Student: The target is a DUF5666 domain-containing protein from a Gammaproteobacteria bacterium.

Target sequence: MECLPRPILTFIGIAALGVATDTSAHHSVAGQYDPSNPVTVEGTIVEVLMRNPHSRIHLDITDDAGDTQTWTLEMDDVEDMAEQGVTSETLLVGDEIVVLGFPARDGSRLLHIESFQRPSDGLEYEDD

Starting minibinder: QRRRQVSRAEMKARSRALLERVMADPRGRRAFAAFAREMERRNGRPFAFDRLSPDDDYEERRAMGRILRRLQ

The predicted pose of the binder on its target:
């Protein structure tokens, strides 16, 4: 009977290498931001900072009490954004956007992008 | 309301829509199978699309997005 017919089970015993790889790669975004708490926010752009490895968009968001606070939206790199038509020439201060994102775990006013759209003309961006 | 909590079901629906697109192409199916095997290796348990943690579901959407760009 070939209960252990494949070397695959033997190679599973080398899992120590895989464990080290998993630990280093698995926690980059989820270490700072909380994917279990996705939110949609509406905001007005007050600053656009195109830079690598992460662009930043500063948004004014007005809460239910009527108070406006500035949030930072962390994007991916400039090339990914440009491939979807998002550049410093197309995304401007004063634009209103609707953002789906993940807030920072530490309670700060930071969001990590998942997607956004600009209702005025339908410009869209999705995090890859 | 200018800020709205998004449900896990809504996020899963986004993942499912991407999966349908990936699975429509044999190259997409092969690439996704490779991703699923890597996920099983890392987590030490069988891959189950509907039972992923939010962190793994996010990683899955990123992987599916990369696959779809390669198919275009």
């Amino acid at each position: 009977m070939e209960c252990l017919p494949r070397p695959i089970l033997t190679f599973i015993g080398i899992a120590a290498l895989g464990v080290a790889t998993d630990t280093s790669a698995h926690h980059s975004v989820a270490g700072q931001y909380d994917p279990s708490n996705p939110v949609t926010v509406e905001g007005t752009i007050v600053e656009v900072l195109m830079r690598n490895p992460h662009s930043r968009i500063h948004l004014d968001i007005t809460d239910d009490a009527g108070d406006t606070q500035t949030w930072t939206l962390e994007m991916d790199d400039v090339e990914d954004m440009a491939e979807q038509g998002v550049t410093s020439e197309t995304l401007l201060v004063g634009d209103e956007i609707v953002v789906l994102g993940f807030p920072a775990r530490d309670g700060s006013r930071l969001l990590h992008i998942e997607s956004f759209q600009r209702p005025s003309d339908g410009l869209e961006y999705e995090d890859d | 309301q200018r800020r709205r909590q998004v449900s896990r079901a809504e996020m899963k629906a986004r993942s499912r829509a991407l999966l349908e697109r990936v699975m429509a192409d044999p190259r997409g199916r092969r690439a996704f199978a490779a991703f699923a095997r890597e996920m099983e290796r890392r987590n030490g348990r069988p891959f189950a699309f509907d039972r992923l943690s939010p962190d793994d579901d996010y990683e899955e959407r990123r992987a599916m997005g990369r696959i779809l760009r390669r198919l275009q």

Tutor: All structures and binding effects here are model predictions, with nothing measured.

Student: The binder's Met11 rests against target Pro38, Leu100, Phe102 and Glu114. What does Met11Tyr do?

Tutor: It is expected to reduce affinity sharply, so the starting design remains our reference, the best so far. No reliable binding arrangement emerges. A rigid ring may not fit where flexible methionine does.

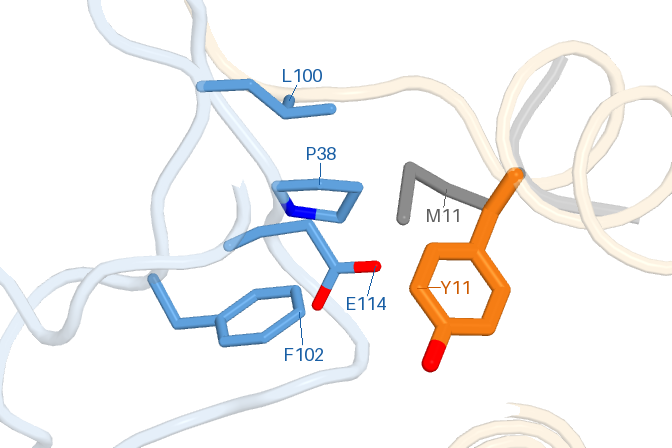
Met11Tyr overlaid on the earlier pose, with the old side chain gray, the new one orange, and target Pro38, Leu100, Phe102 and Glu114 blue. Dashes in these pictures mark polar contacts in a single prediction; only those that persist from model to model count as bonds in the text.

Student: Arg4 makes a backbone hydrogen bond with target Thr40, and Arg61 a salt bridge with target Glu114. What about Arg4Ile + Arg61Ala?

Tutor: Expected affinity falls steeply, and the binder's placement is uncertain. Losing the salt bridge could explain this, but the two effects cannot be separated.

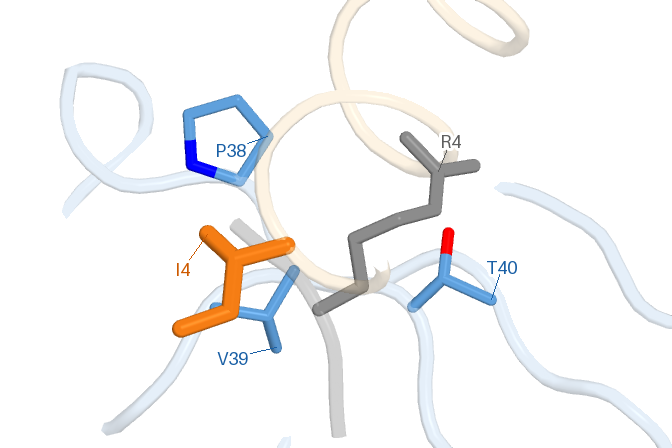
Arg4Ile overlaid on the earlier pose, beside target Pro38, Val39 and Thr40.

Student: And Arg61Lys alone, opposite that same glutamate?

Tutor: A large loss of affinity is predicted, again without a dependable complex. Lysine keeps the positive charge, so arginine's reach or its broad hydrogen-bonding tip probably matters.

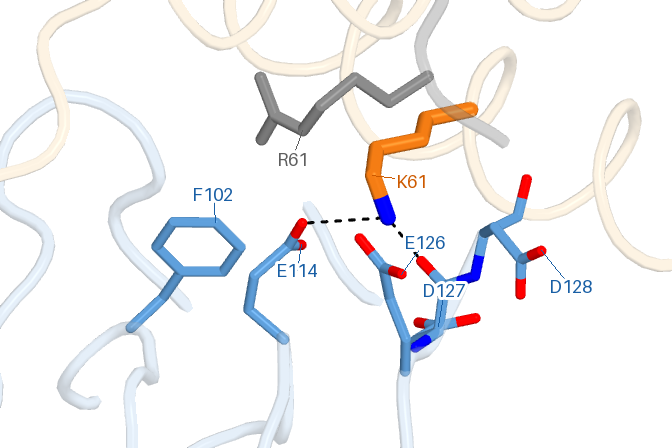
Arg61Lys with target Phe102, Glu114 and Glu126.

Student: Met11Gly + Asp55Asn changes the methionine along with Asp55, which touches target Ala30 and Pro35 and pairs with target Arg105. What happens?

Tutor: This candidate is expected to reduce affinity greatly and cannot be placed reliably. Glycine removes a nonpolar side chain and asparagine removes a charge; either could be responsible.

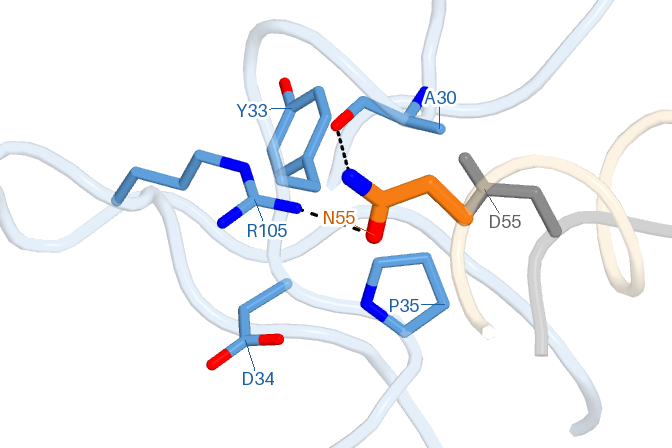
Asp55Asn with target Ala30, Pro35 and Arg105.

Student: Asp56 has no consistent target contact. How does Asp56Ser fare?

Tutor: Predicted affinity hardly moves, so the reference stands. Serine also finds no partner, though the binder shifts and its Arg62 stops packing against target Asp128.

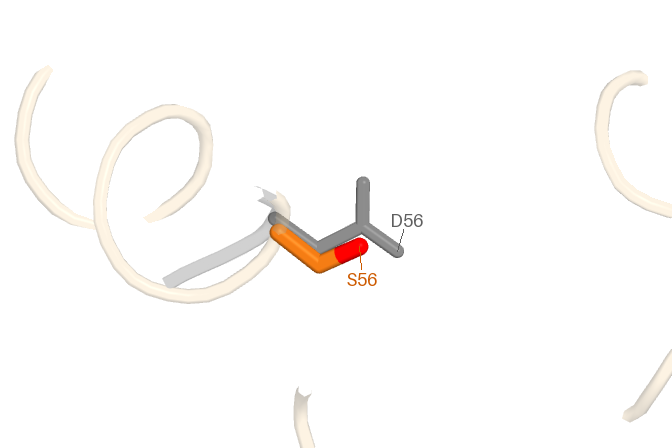
Asp56Ser, with the old binder overlaid on the new pose and no target residue nearby.

Student: Arg61 pairs with target Glu114, and Arg69 with target Asp128. What comes of Arg61Glu + Arg69Lys?

Tutor: Affinity is expected to drop heavily, with no trustworthy arrangement. Repulsion between Glu61 and target Glu114 is plausible, although Lys69 may contribute. Every candidate replacing Arg61 so far fares badly.

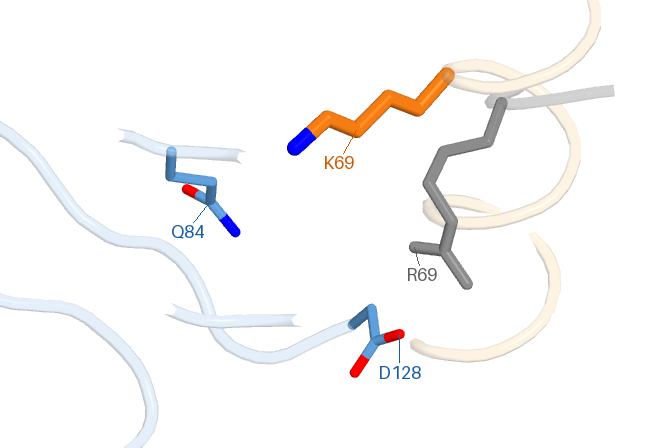
Arg69Lys overlaid on the earlier pose, near target Gln84 and Asp128.

Student: Consider Arg14Lys + Asp55Glu. Arg14 touches target Leu100 and pairs with target Glu114, while Asp55 pairs with target Arg105.

Tutor: Together they are expected to enhance affinity, making this the reference. Lys14 keeps both partners and adds a salt bridge to target Glu126. Glu55 retains the old contacts, though it lies near the like-charged target Asp34. The extra bridge may help, but neither mutation is isolated.

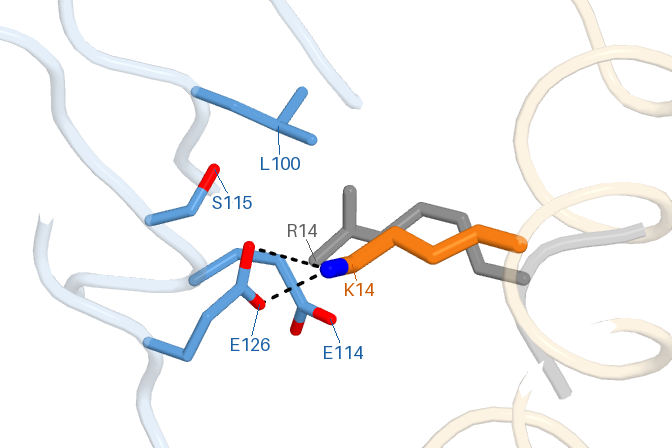
Arg14Lys with target Leu100, Glu114 and Glu126.

Student: On the binder's strand, Arg3 lies against target Val41 and Arg4 bonds to target Thr40. What about Arg3Lys + Arg4Ala?

Tutor: The pair is expected to reduce affinity and is dropped. Lys3 touches target Val39 and Val41, and Ala4 keeps the backbone bond, so the contacts don't explain the loss.

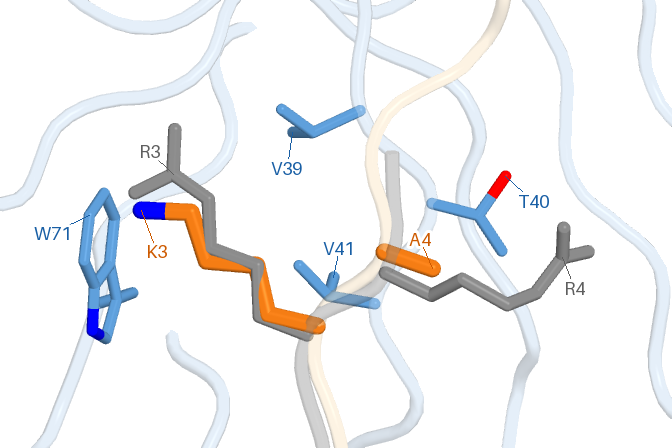
Arg3Lys + Arg4Ala with target Val39, Thr40, Val41 and Trp71.

Student: And Arg3Ile, at that same contact with target Val41?

Tutor: Predicted affinity rises, and this becomes the reference. Ile3 nestles against target Val39, Val41 and Trp71. A branched, nonpolar side chain that favors strands probably suits this hydrophobic patch better than arginine or lysine. The binder also shifts, restoring Arg62's contacts with target Asp128.

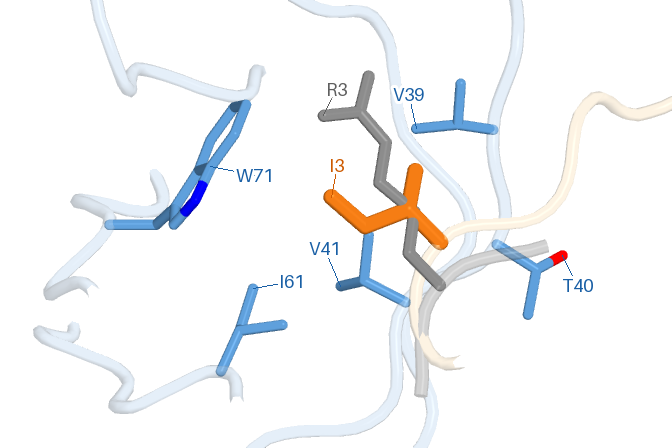
Arg3Ile with target Val39, Val41, Ile61 and Trp71.

Student: Gln1, at the binder's tip, has no regular partner. Does Gln1Pro matter?

Tutor: Affinity is expected to stay about level, so it is not kept. Proline only grazes target Asp64, probably too little to count.

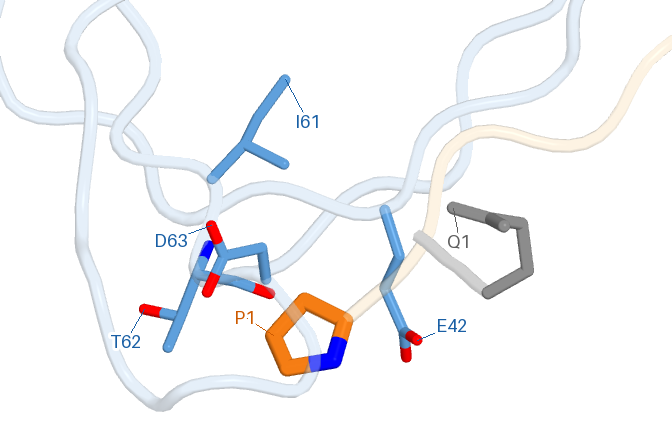
Gln1Pro near target Glu42, Thr62 and Asp63, with the old binder overlaid on the new pose.

Student: Gly65, in the binder's third helix, just brushes target Asp128. What does Gly65Arg do?

Tutor: It is expected to enhance affinity and joins the reference. Arg65 forms a salt bridge with target Glu114, lies against target Glu126 and hydrogen-bonds to the backbone of target Asp127. A long, positive side chain in this acidic region apparently outweighs some packing lost by the binder's Met11 and Lys14.

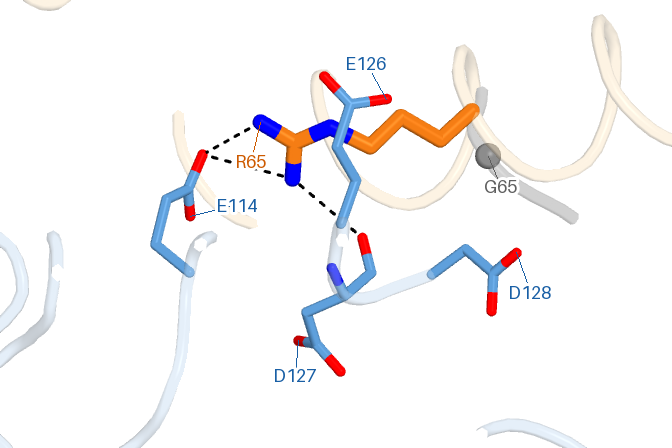
Gly65Arg with target Glu114, Glu126, Asp127 and Asp128.

Student: What about Arg4Glu, where the backbone bonds to target Thr40?

Tutor: Little change in affinity is predicted, and the reference keeps arginine. The bond survives the charge reversal, suggesting that this position works mainly through its backbone.

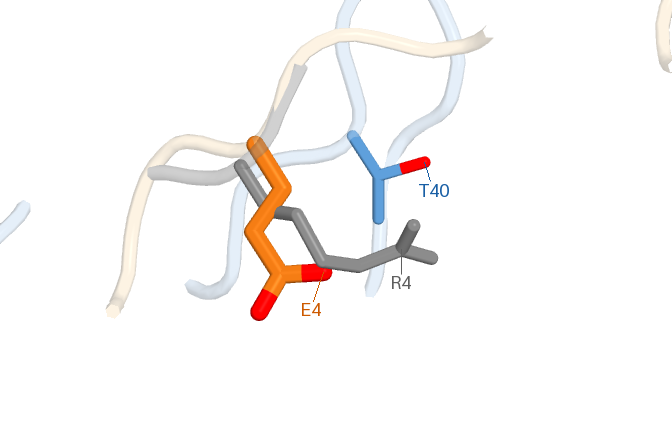
Arg4Glu with target Thr40.

Student: Arg66 leans on target Asp128. How does Arg66Lys compare?

Tutor: Expected affinity is much the same, so Arg66 stays. Lysine keeps that contact and bonds to the same residue's backbone; either positive side chain seems adequate.

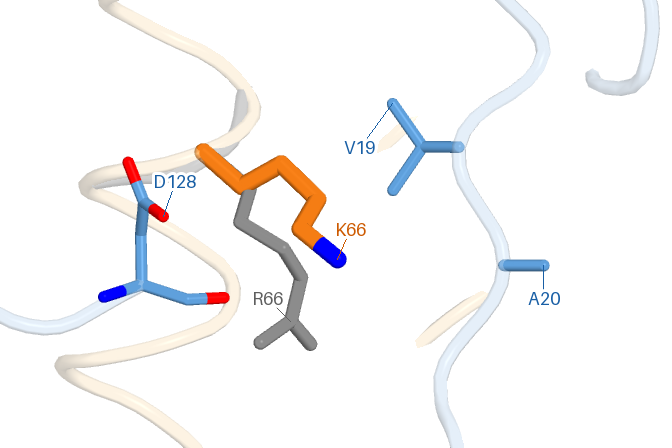
Arg66Lys near target Val19, Ala20 and Asp128, with the old binder overlaid on the new pose.

Student: Gln5 hydrogen-bonds to target Asn37. What follows from Gln5Thr?

Tutor: Predicted affinity is essentially unchanged, and the reference holds. Threonine only skims target Asn37, Pro38 and Val39, so the lost bond probably contributes little.

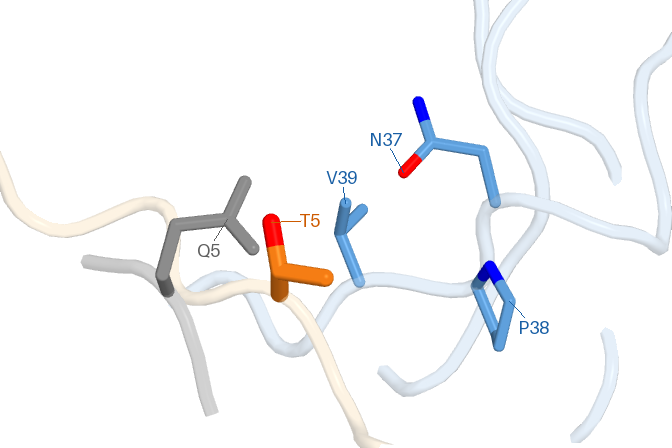
Gln5Thr with target Asn37, Pro38 and Val39.

Student: Val6 shares a backbone bond with target Pro38 and sits among target Pro38, Val39 and Leu100. Arg69 meets target Gln84 and Asp128. What about Val6Phe + Arg69Lys?

Tutor: This candidate is expected to reduce affinity severely. Yet Phe6 keeps valine's contacts, and Lys69 forms salt bridges with target Asp80, Glu83 and Asp128. The binder shifts, and its Arg66 loses packing against target Asp128. Perhaps the bulky ring disturbs the fit, but the contacts give no clear cause, and Arg69Lys never appears alone.

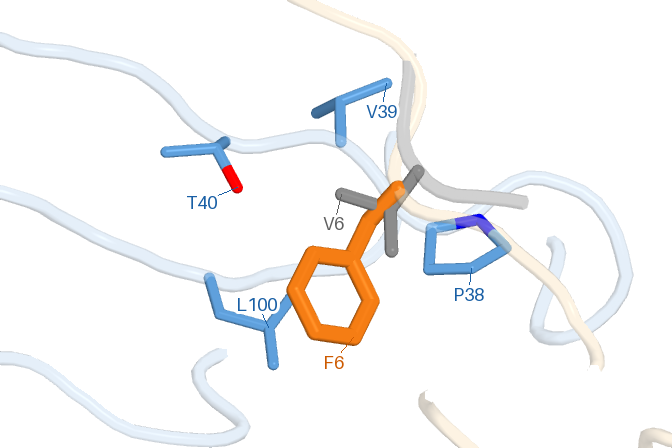
Val6Phe with target Pro38, Val39 and Leu100.

Student: Tyr58 contacts target Val29 and Phe102, while Met64 has no lasting partner. How does Tyr58Met + Met64Ala fare?

Tutor: Enhanced affinity is expected, and both mutations enter the reference. Met58 reaches target Pro35 as well as the old partners, while Ala64 still makes no steady contact. The binder's Met11 regains target Glu114, though its Glu55 loses the bridge to target Arg105. Flexible methionine may fit this nonpolar patch better, but Ala64 could also contribute.

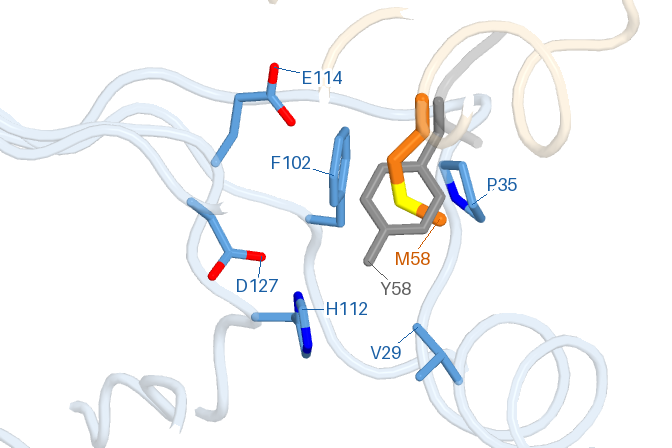
Tyr58Met with target Val29, Pro35 and Phe102.

Student: Gln1 now lightly touches target Asp64. What does Gln1His change?

Tutor: Very little in predicted affinity, so glutamine stays. Histidine rests on target Thr62, but as with proline, this loose end seems unimportant.

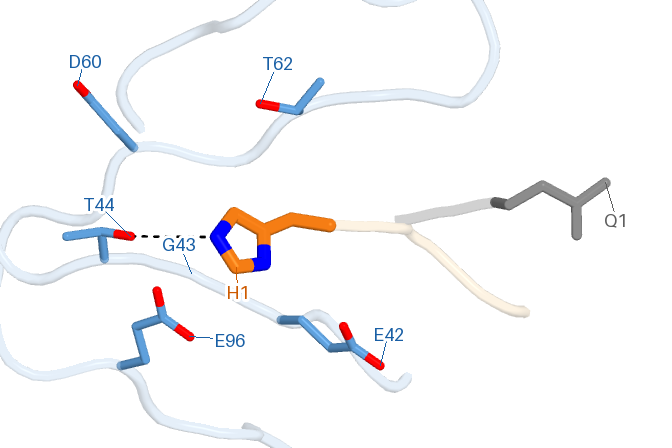
Gln1His near target Glu42, Thr44 and Thr62, with the old binder overlaid on the new pose.

Student: Arg2 has a backbone bond with target Glu42 and touches target Thr62; Lys14 now just lies against target Leu100. What about Arg2Gln + Lys14Leu?

Tutor: A large reduction in affinity is expected. The binder shifts, Gln2 lacks the backbone bond, and Leu14 scarcely reaches target Leu100. Both sites seem to loosen, and either mutation could be the cause.

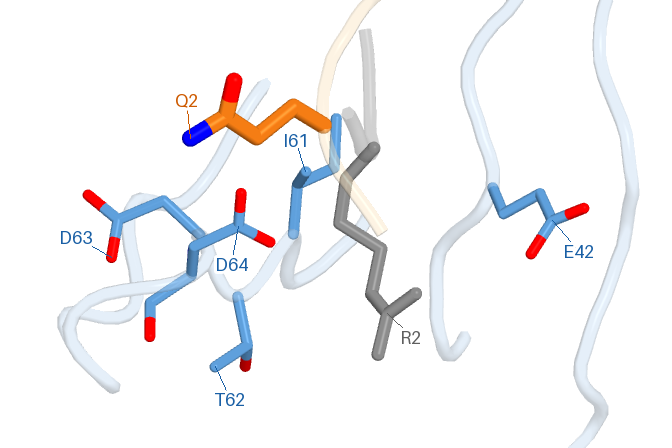
Arg2Gln with target Glu42, Thr62 and Asp64.

Student: Which design comes out best overall?

Tutor: The one carrying Arg3Ile + Arg14Lys + Asp55Glu + Tyr58Met + Met64Ala + Gly65Arg, which together are expected to enhance affinity greatly over the start.

Its sequence: QRIRQVSRAEMKAKSRALLERVMADPRGRRAFAAFAREMERRNGRPFAFDRLSPEDDMEERRAARRILRRLQ

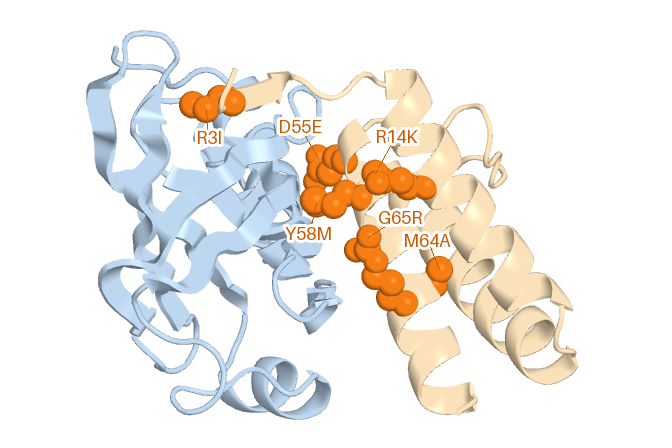
The final complex, with the target pale blue, the binder pale orange and the mutated side chains as orange spheres.

Student: So what does this target want from a binder?

Tutor: The predictions favor three features. First is backbone pairing from binder positions 2, 4 and 6 to target Glu42, Thr40 and Pro38, with a branched hydrophobic residue at position 3 covering target Val39, Val41, Ile61 and Trp71.

Second is flexible nonpolar packing: binder Met11 against target Pro38 and Leu100, and probably binder Met58 against target Val29, Pro35 and Phe102.

Third is long, positive side chains facing the target's acidic Glu114, Glu126, Asp127 and Asp128. The evidence is clearest for binder Arg61 and Arg65, with Arg62, Arg66 and Arg69 alongside.

Binder positions 1, 4, 5, 56 and 66 tolerate the single mutations discussed. The predictions argue against replacing Arg61, even with lysine, or putting tyrosine at 11. Paired mutations also cast doubt on glycine at 11, phenylalanine at 6, lysine at 69, and giving up Arg2 and Lys14 together.